Student: What is the target, and where is the site?

Tutor: It is a putative pterin-4-alpha-carbinolamine dehydratase from Spirochaetaceae. The site spans a helix face, a neighbouring strand and the loops at either end of that strand.

Student: The target sequence is: MDKLHMQQCKPCRGDEPALTQDEIELFLEQVPAWKLYQAQEGPRITRGFSFDDFSQALSFTDRVGQLAEQQGHHPRITTEWGKVEVSWWTHKISGLHTNDFIMASRTDKLYDEFSGAAS

The starting design, a 63-residue minibinder, is: GEEEEILEKFLREFERLVKLALRLAKRILKKDPNKKMKIVFEIYFEKDPDGTEPNARMTIYYD

This is the structural model for those sequences.
Amino acid sequence: MDKLHMQQCKPCRGDEPALTQDEIELFLEQVPAWKLYQAQEGPRITRGFSFDDFSQALSFTDRVGQLAEQQGHHPRITTEWGKVEVSWWTHKISGLHTNDFIMASRTDKLYDEFSGAAS
Amino acid sequence: GEEEEILEKFLREFERLVKLALRLAKRILKKDPNKKMKIVFEIYFEKDPDGTEPNARMTIYYD
Repeated sequence: MDKLHMQQCKPCRGDEPALTQDEIELFLEQVPAWKLYQAQEGPRITRGFSFDDFSQALSFTDRVGQLAEQQGHHPRITTEWGKVEVSWWTHKISGLHTNDFIMASRTDKLYDEFSGAAS
Repeated sequence: GEEEEILEKFLREFERLVKLALRLAKRILKKDPNKKMKIVFEIYFEKDPDGTEPNARMTIYYD
């Protein structure tokens, strides 16, 4: 059992290398709903999540915040009526780390609990 | 009338958003008082054929 959502985040030191493009592409295959976004400070991965109502969007936001605290790795979360956007990246290395993909996969699993899943 | 109903609904939903933000902030600052956290609220209006209604968005940035 080595699926991403089963893994735990490990502390990232500032001198660790960011993932290479080849590594990013392999990880993205495991979280296909997430998109690579090139920010000025480095790459990020992001996904938008839709909900039937605002209460579910709020609850999902709360749960993502709890997940972040549990794993010691924190995202950007943007919450609107029926939609939440979550972005992962690692500030210390100005790029992507395995932790970012672990958290993306865990975020996907969390969303599955909410939806009765539109797909 | 209808404008008042739209405003009242918006205010109720916005209050829920603010309460969530405060809950998350209290939770993390209690565990780590030196943690920095920025929460941005935006109120915006979208123009479309159906009219202009208030919307809100909250963005949470963890340090």

Tutor: All structures and binding effects here are model predictions, so experiments might show something different.

Student: What do Glu13Asp in the binder's helix and Arg57Lys in its second strand do?

Tutor: Predicted binding is about the same, so the starting design remains the parent sequence. Asp13 still lies against the target's Phe54 and Trp81. Lys57 stays beside the target's Thr78 and Glu80 but loses arginine's salt bridge to Glu80, which suggests that bridge is dispensable here.

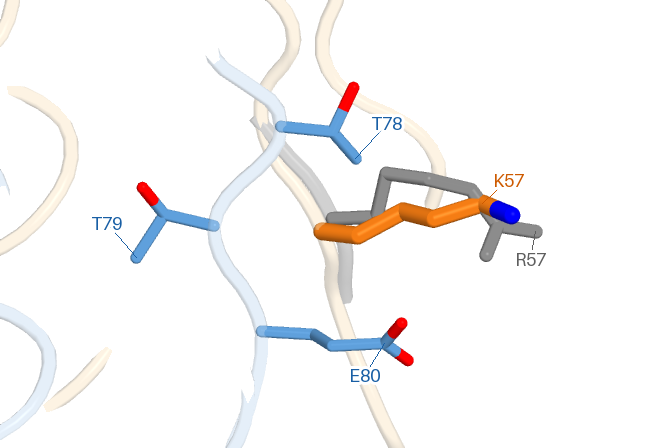
Arg57Lys near the target's Thr78, Thr79 and Glu80, with the old side chain gray, the new one orange and target residues blue. The close-ups each come from a single predicted structure, whose polar contacts are dashed; the text follows the consensus of the predictions, so the two can differ.

Student: And Leu17Glu with Leu20His, both in the helix?

Tutor: Predicted binding is much weaker, and the binder has no reliable placement. Leu17 ordinarily rests against the target's Phe54 and Thr79, and Leu20 against its Leu58, Thr61 and Asp62. Burying polar groups on this largely hydrophobic patch is probably costly, though either mutation could be responsible.

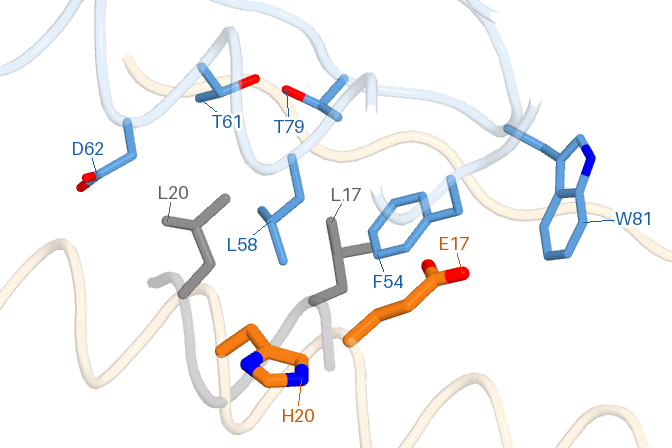
Leu17Glu and Leu20His with the target's Phe54, Leu58, Thr61, Asp62, Thr79 and Trp81.

Student: What about Arg57Lys with Thr59Ser, along the second strand?

Tutor: This variant has weaker predicted binding. Lys57 again lacks the salt bridge. Ser59 keeps threonine's hydrogen bond to the target's Thr78 but no longer reaches its Arg76. Since Arg57Lys was tolerated earlier, suspicion falls on losing threonine's methyl group, which adds packing and favors strand geometry.

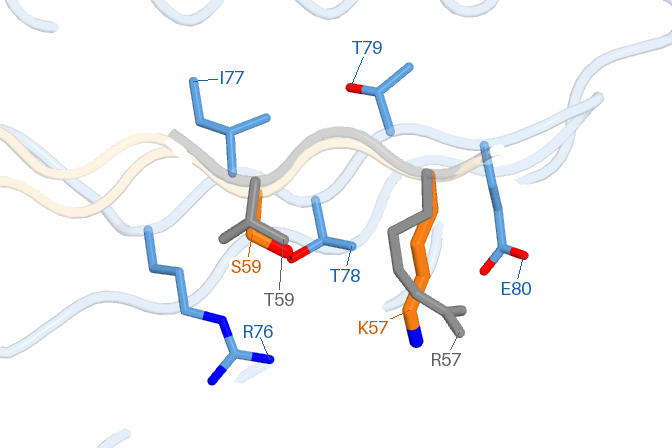
Arg57Lys and Thr59Ser beside the target's strand from Arg76 to Glu80.

Student: How do Ala56Gln and Met58Tyr fare in that strand?

Tutor: Predicted binding becomes far weaker, with no dependable docked structure. In the parent sequence, Ala56 touches the target's Trp81, and Met58 pairs backbone to backbone with its Thr79. Bulkier side chains may crowd this pairing, but their effects cannot be separated.

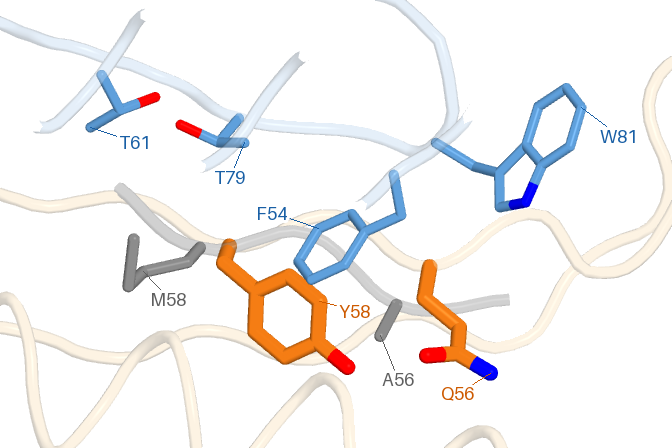
Ala56Gln and Met58Tyr with the target's Phe54, Thr61, Thr79 and Trp81.

Student: What happens with Phe14Pro, in the helix?

Tutor: Much weaker binding is predicted, and the complex becomes uncertain. Phe14 only grazes the target's Trp81, so the damage is probably to the binder's fold. Proline lacks the backbone hydrogen a helix needs and tends to kink it.

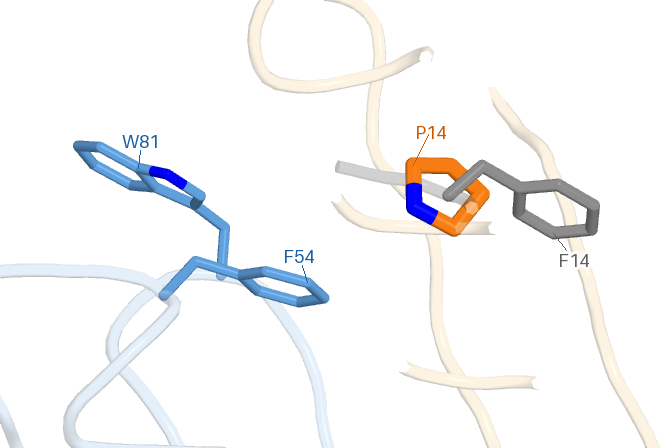
Phe14Pro near the target's Phe54 and Trp81.

Student: And Lys35Asn, in a loop, with Arg57Asn?

Tutor: Predicted binding is far weaker, leaving no trustworthy arrangement to inspect. Lys35 normally leans on the target's His74, and Arg57 on its Thr78 and Glu80. Asparagine is shorter, uncharged and less suited to strands, any of which might matter.

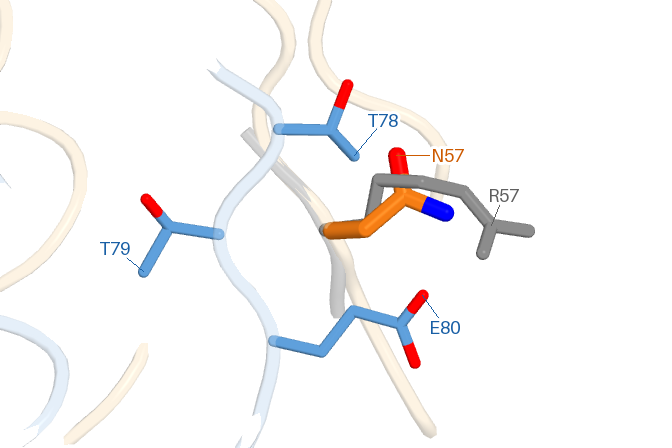
Arg57Asn near the target's Thr78, Thr79 and Glu80.

Student: What does Leu20Val do alone?

Tutor: It makes predicted binding weaker. Val20 still meets the target's Leu58 and Asp62 but falls short of its Thr61. New contacts elsewhere, such as the binder's Asn55 with the target's Trp81, do not compensate. Leucine's reach and helix preference seem to suit this spot.

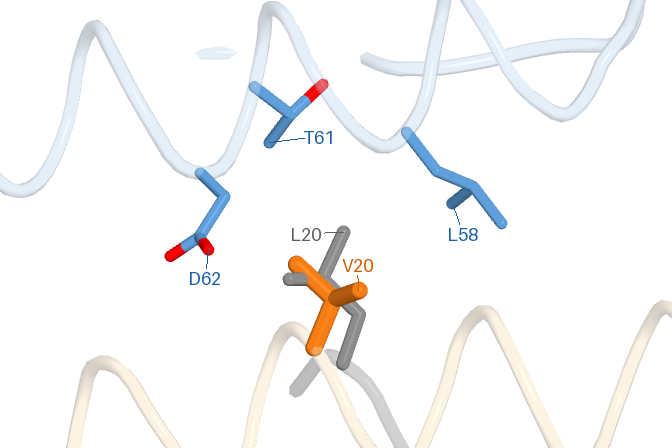
Leu20Val facing the target's Leu58, Thr61 and Asp62.

Student: How about Tyr62Glu, at the end of the binder's second strand?

Tutor: Predicted binding is weaker. The tyrosine covers the target's His74 and Pro75, whereas glutamate hydrogen-bonds to His74 and leaves Pro75. Aromatic rings nestle well against proline, and the new bond apparently cannot replace that.

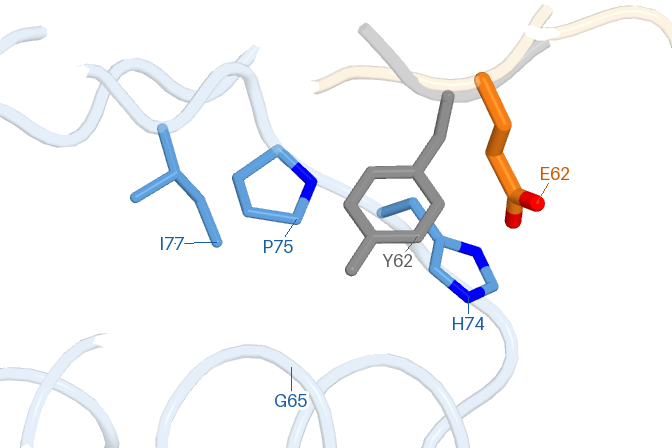
Tyr62Glu with the target's Gly65, His74, Pro75 and Ile77.

Student: And Glu13Tyr with Arg27His, in the helix?

Tutor: The pair gives weaker predicted binding. Tyr13 keeps glutamate's neighbours, the target's Phe54 and Trp81, but the binder's Phe10 and Ala56 lose touch with Trp81. His27 stays by the target's Glu69 without arginine's salt bridge to its Asp62. Crowding, lost charge or both could contribute.

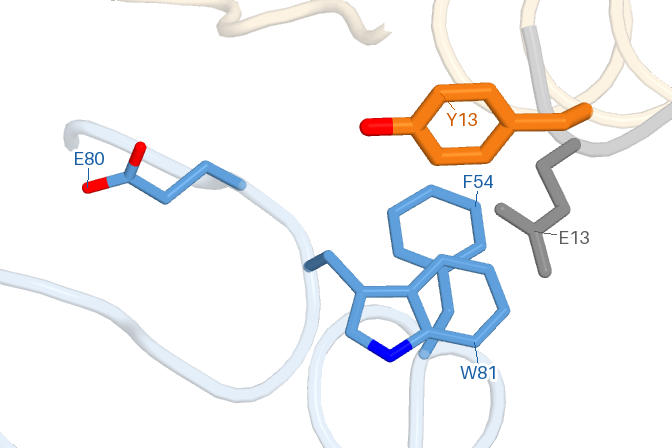
Glu13Tyr near the target's Phe54, Glu80 and Trp81.

Student: What about Ile60Val, in the second strand?

Tutor: Predicted binding is stronger, and this variant becomes the parent sequence. Val60 keeps the backbone hydrogen bond with the target's Ile77, while the binder's Arg27 gains contact with the target's Gln66. A smaller side chain that still favors strands may let the partners settle together, though the contacts do not establish that.

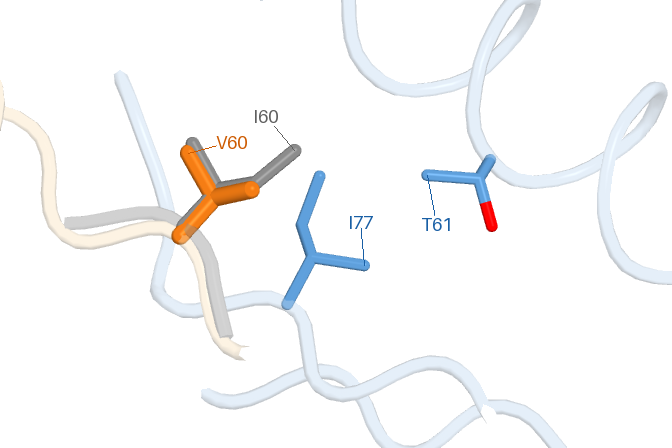
Ile60Val beside the target's Thr61 and Ile77.

Student: What comes of Leu24Gly in the helix with Ala56Leu in the strand?

Tutor: Predicted binding turns much weaker. Leu24 brushes the target's Thr61, Asp62 and Gly65, while glycine makes no lasting contact. Position 56 remains peripheral. The binder's Arg23 and Arg27 lose their salt bridges to Asp62, although Arg27 finds the target's Glu69. Glycine may loosen the helix, but Leu56 could also contribute.

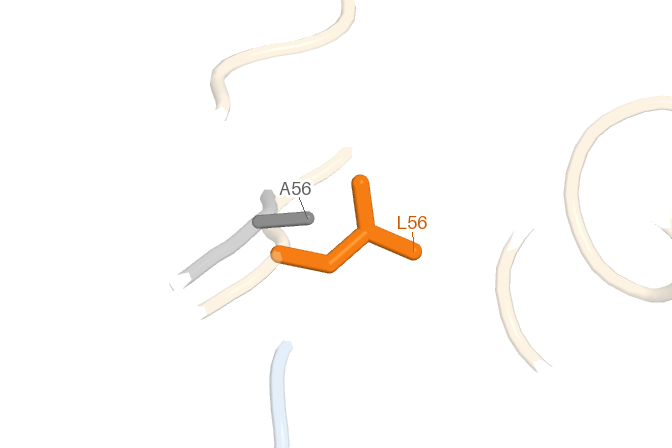
Ala56Leu, with no target residue close enough to be drawn.

Student: And Arg23Lys with Leu24Met, neighbours in the helix?

Tutor: Together they give stronger predicted binding, and both enter the parent sequence. Lys23 preserves the salt bridge to the target's Asp62, and Met24 settles against its Thr61, which leucine only skimmed. The binder's Arg27 also bridges to the target's Glu69. Flexible methionine may fit better, but neither mutation is isolated.

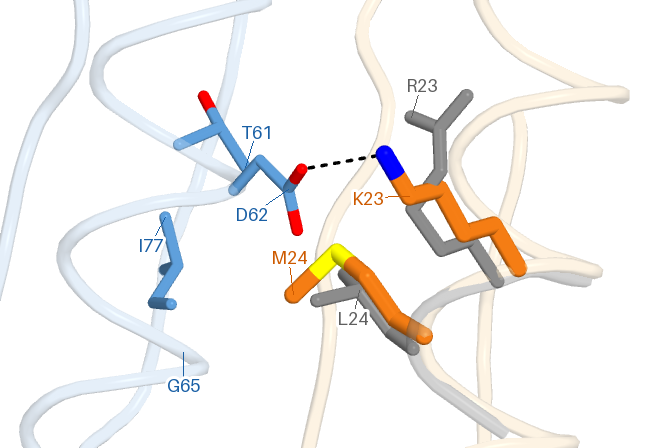
Arg23Lys and Leu24Met with the target's Thr61, Asp62, Gly65 and Ile77.

Student: What do Arg16Gln and Ile28His do in that helix?

Tutor: Predicted binding is stronger, so both are carried forward. Gln16 gives up arginine's hydrogen bond to the target's Ser55 and lies against its Phe54 as well as Leu58. His28 keeps isoleucine's contacts with the target's Glu69 and His74 and adds a hydrogen bond to Glu69. The binder's Glu13 also gains one to the target's Trp81. Either mutation may account for the gain.

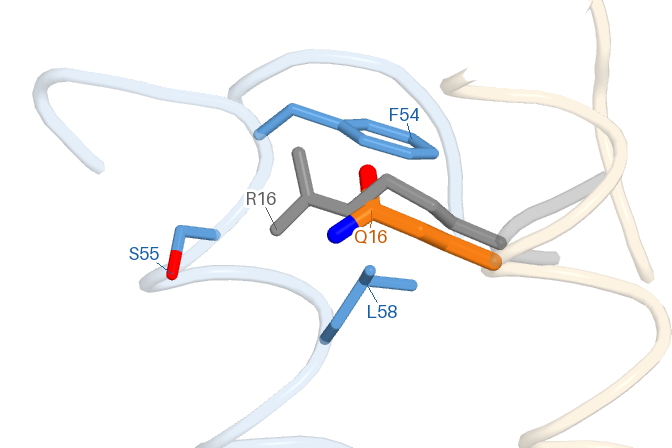
Arg16Gln near the target's Phe54, Ser55 and Leu58.

Student: How does Met24Lys compare?

Tutor: Weaker binding is predicted. Lys24 leaves the target's Thr61 and forms a salt bridge and hydrogen bond with its Asp62, while the binder's Lys23 and Arg27 each lose some contact with Asp62. Another positive charge probably competes for an occupied partner, at the expense of nonpolar packing.

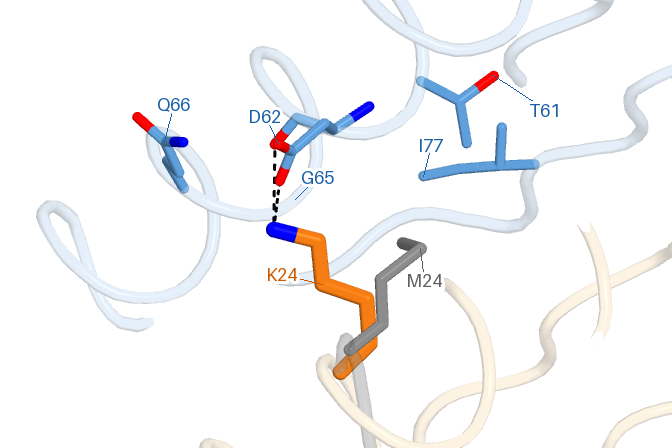
Met24Lys with the target's Thr61, Asp62, Gly65, Gln66 and Ile77.

Student: And Lys31Arg in the helix with Asp63Gln at the binder's tail?

Tutor: Predicted binding hardly changes, and neither is kept. Arg31 trades lysine's hydrogen bond to the backbone of the target's Glu69 for a salt bridge with its side chain, seemingly an even exchange. Position 63 has no persistent target contact either way.

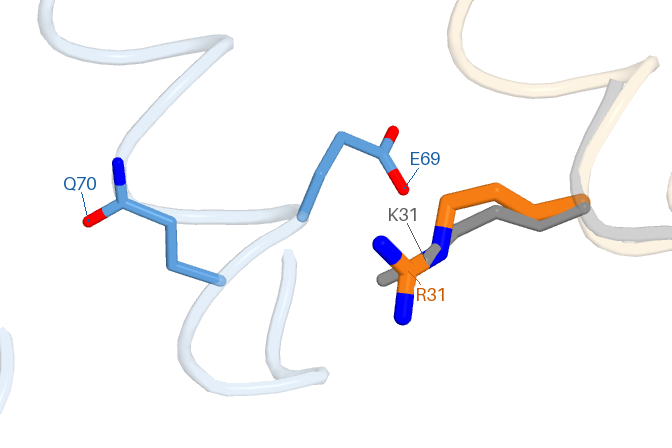
Lys31Arg near the target's Glu69 and Gln70.

Student: What about Leu17Trp with His28Ile?

Tutor: Predicted binding is far weaker. Trp17 keeps leucine's contacts with the target's Phe54 and Leu58 and extends to its Thr79 and Glu80, but the binder's Gln16 loses Leu58. Ile28 loses the hydrogen bond to the target's Glu69 and contact with its His74. Earlier parent sequences tolerated isoleucine there, so tryptophan's bulk may be the larger problem.

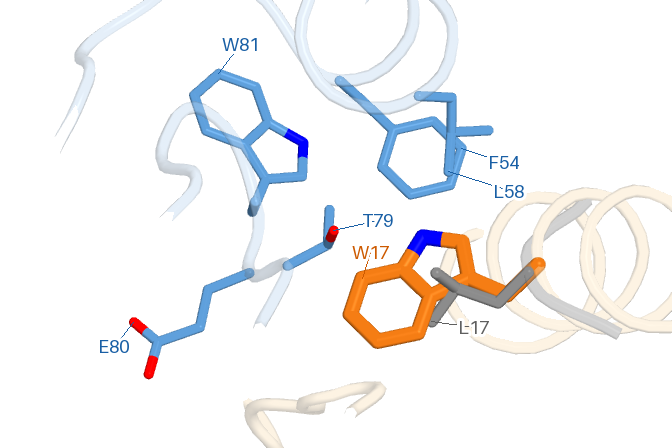
Leu17Trp with the target's Phe54, Leu58, Thr79, Glu80 and Trp81.

Student: And Ala56Pro, where the second strand begins?

Tutor: Predicted binding is essentially unchanged, so alanine stays. Pro56 skims the target's Thr79 and Glu80 much as alanine does, though it no longer brushes Trp81. The strand's start can apparently accommodate this compact, rigid residue.

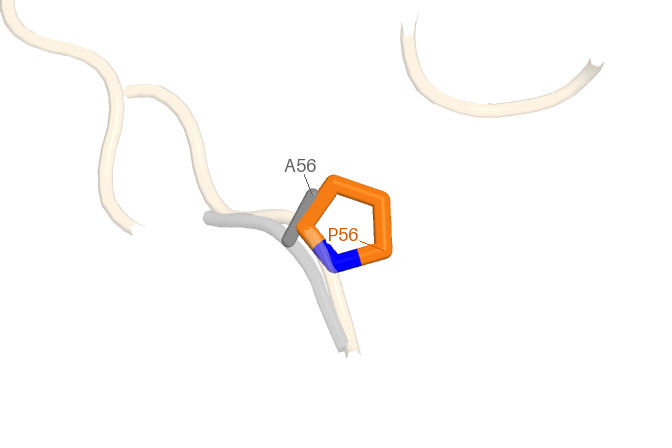
Ala56Pro, with no target residue near enough to be shown.

Student: Which design is best overall?

Tutor: The one carrying Arg16Gln, Arg23Lys, Leu24Met, Ile28His and Ile60Val. Its predicted binding is far stronger than the starting design's, and its interface is modelled with confidence.

Its sequence is: GEEEEILEKFLREFEQLVKLALKMAKRHLKKDPNKKMKIVFEIYFEKDPDGTEPNARMTVYYD

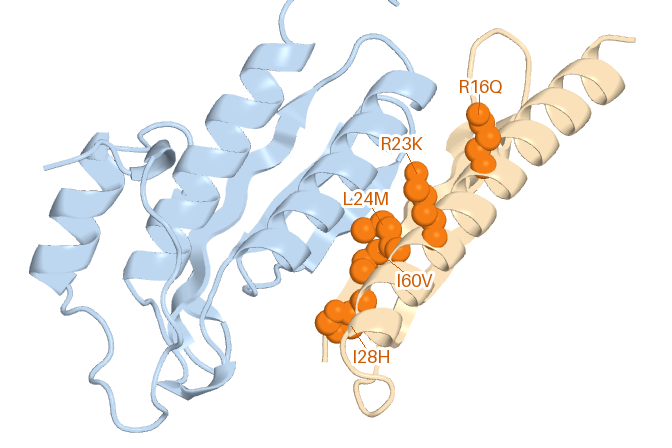
The final complex, with the target pale blue, the binder pale orange and side chains that differ from the start as orange spheres.

Student: So what does this target want from a binder?

Tutor: The predictions favor a helix and a strand working together. The helix covers the target's Phe54, Leu58 and Thr61 with medium-sized hydrophobic side chains, Leu17, Leu20 and Met24, with Gln16 alongside. Its Lys23 and Arg27 offer positive charge to the target's Asp62, and His28 and Lys31 hydrogen-bond to the target's Glu69.

The binder's strand pairs through the backbones of Met58 and Val60 with the target's Thr79 and Ile77. The predictions favor valine at 60, probably threonine at 59, a long basic residue at 57, and an aromatic ring at 62 over the target's His74 and Pro75.

They disfavor proline within the helix, valine at 20 and lysine at 24. Less certainly, because these came in pairs, they argue against polar residues at 17 and 20, glycine at 24, and extra bulk at 17, 56 or 58.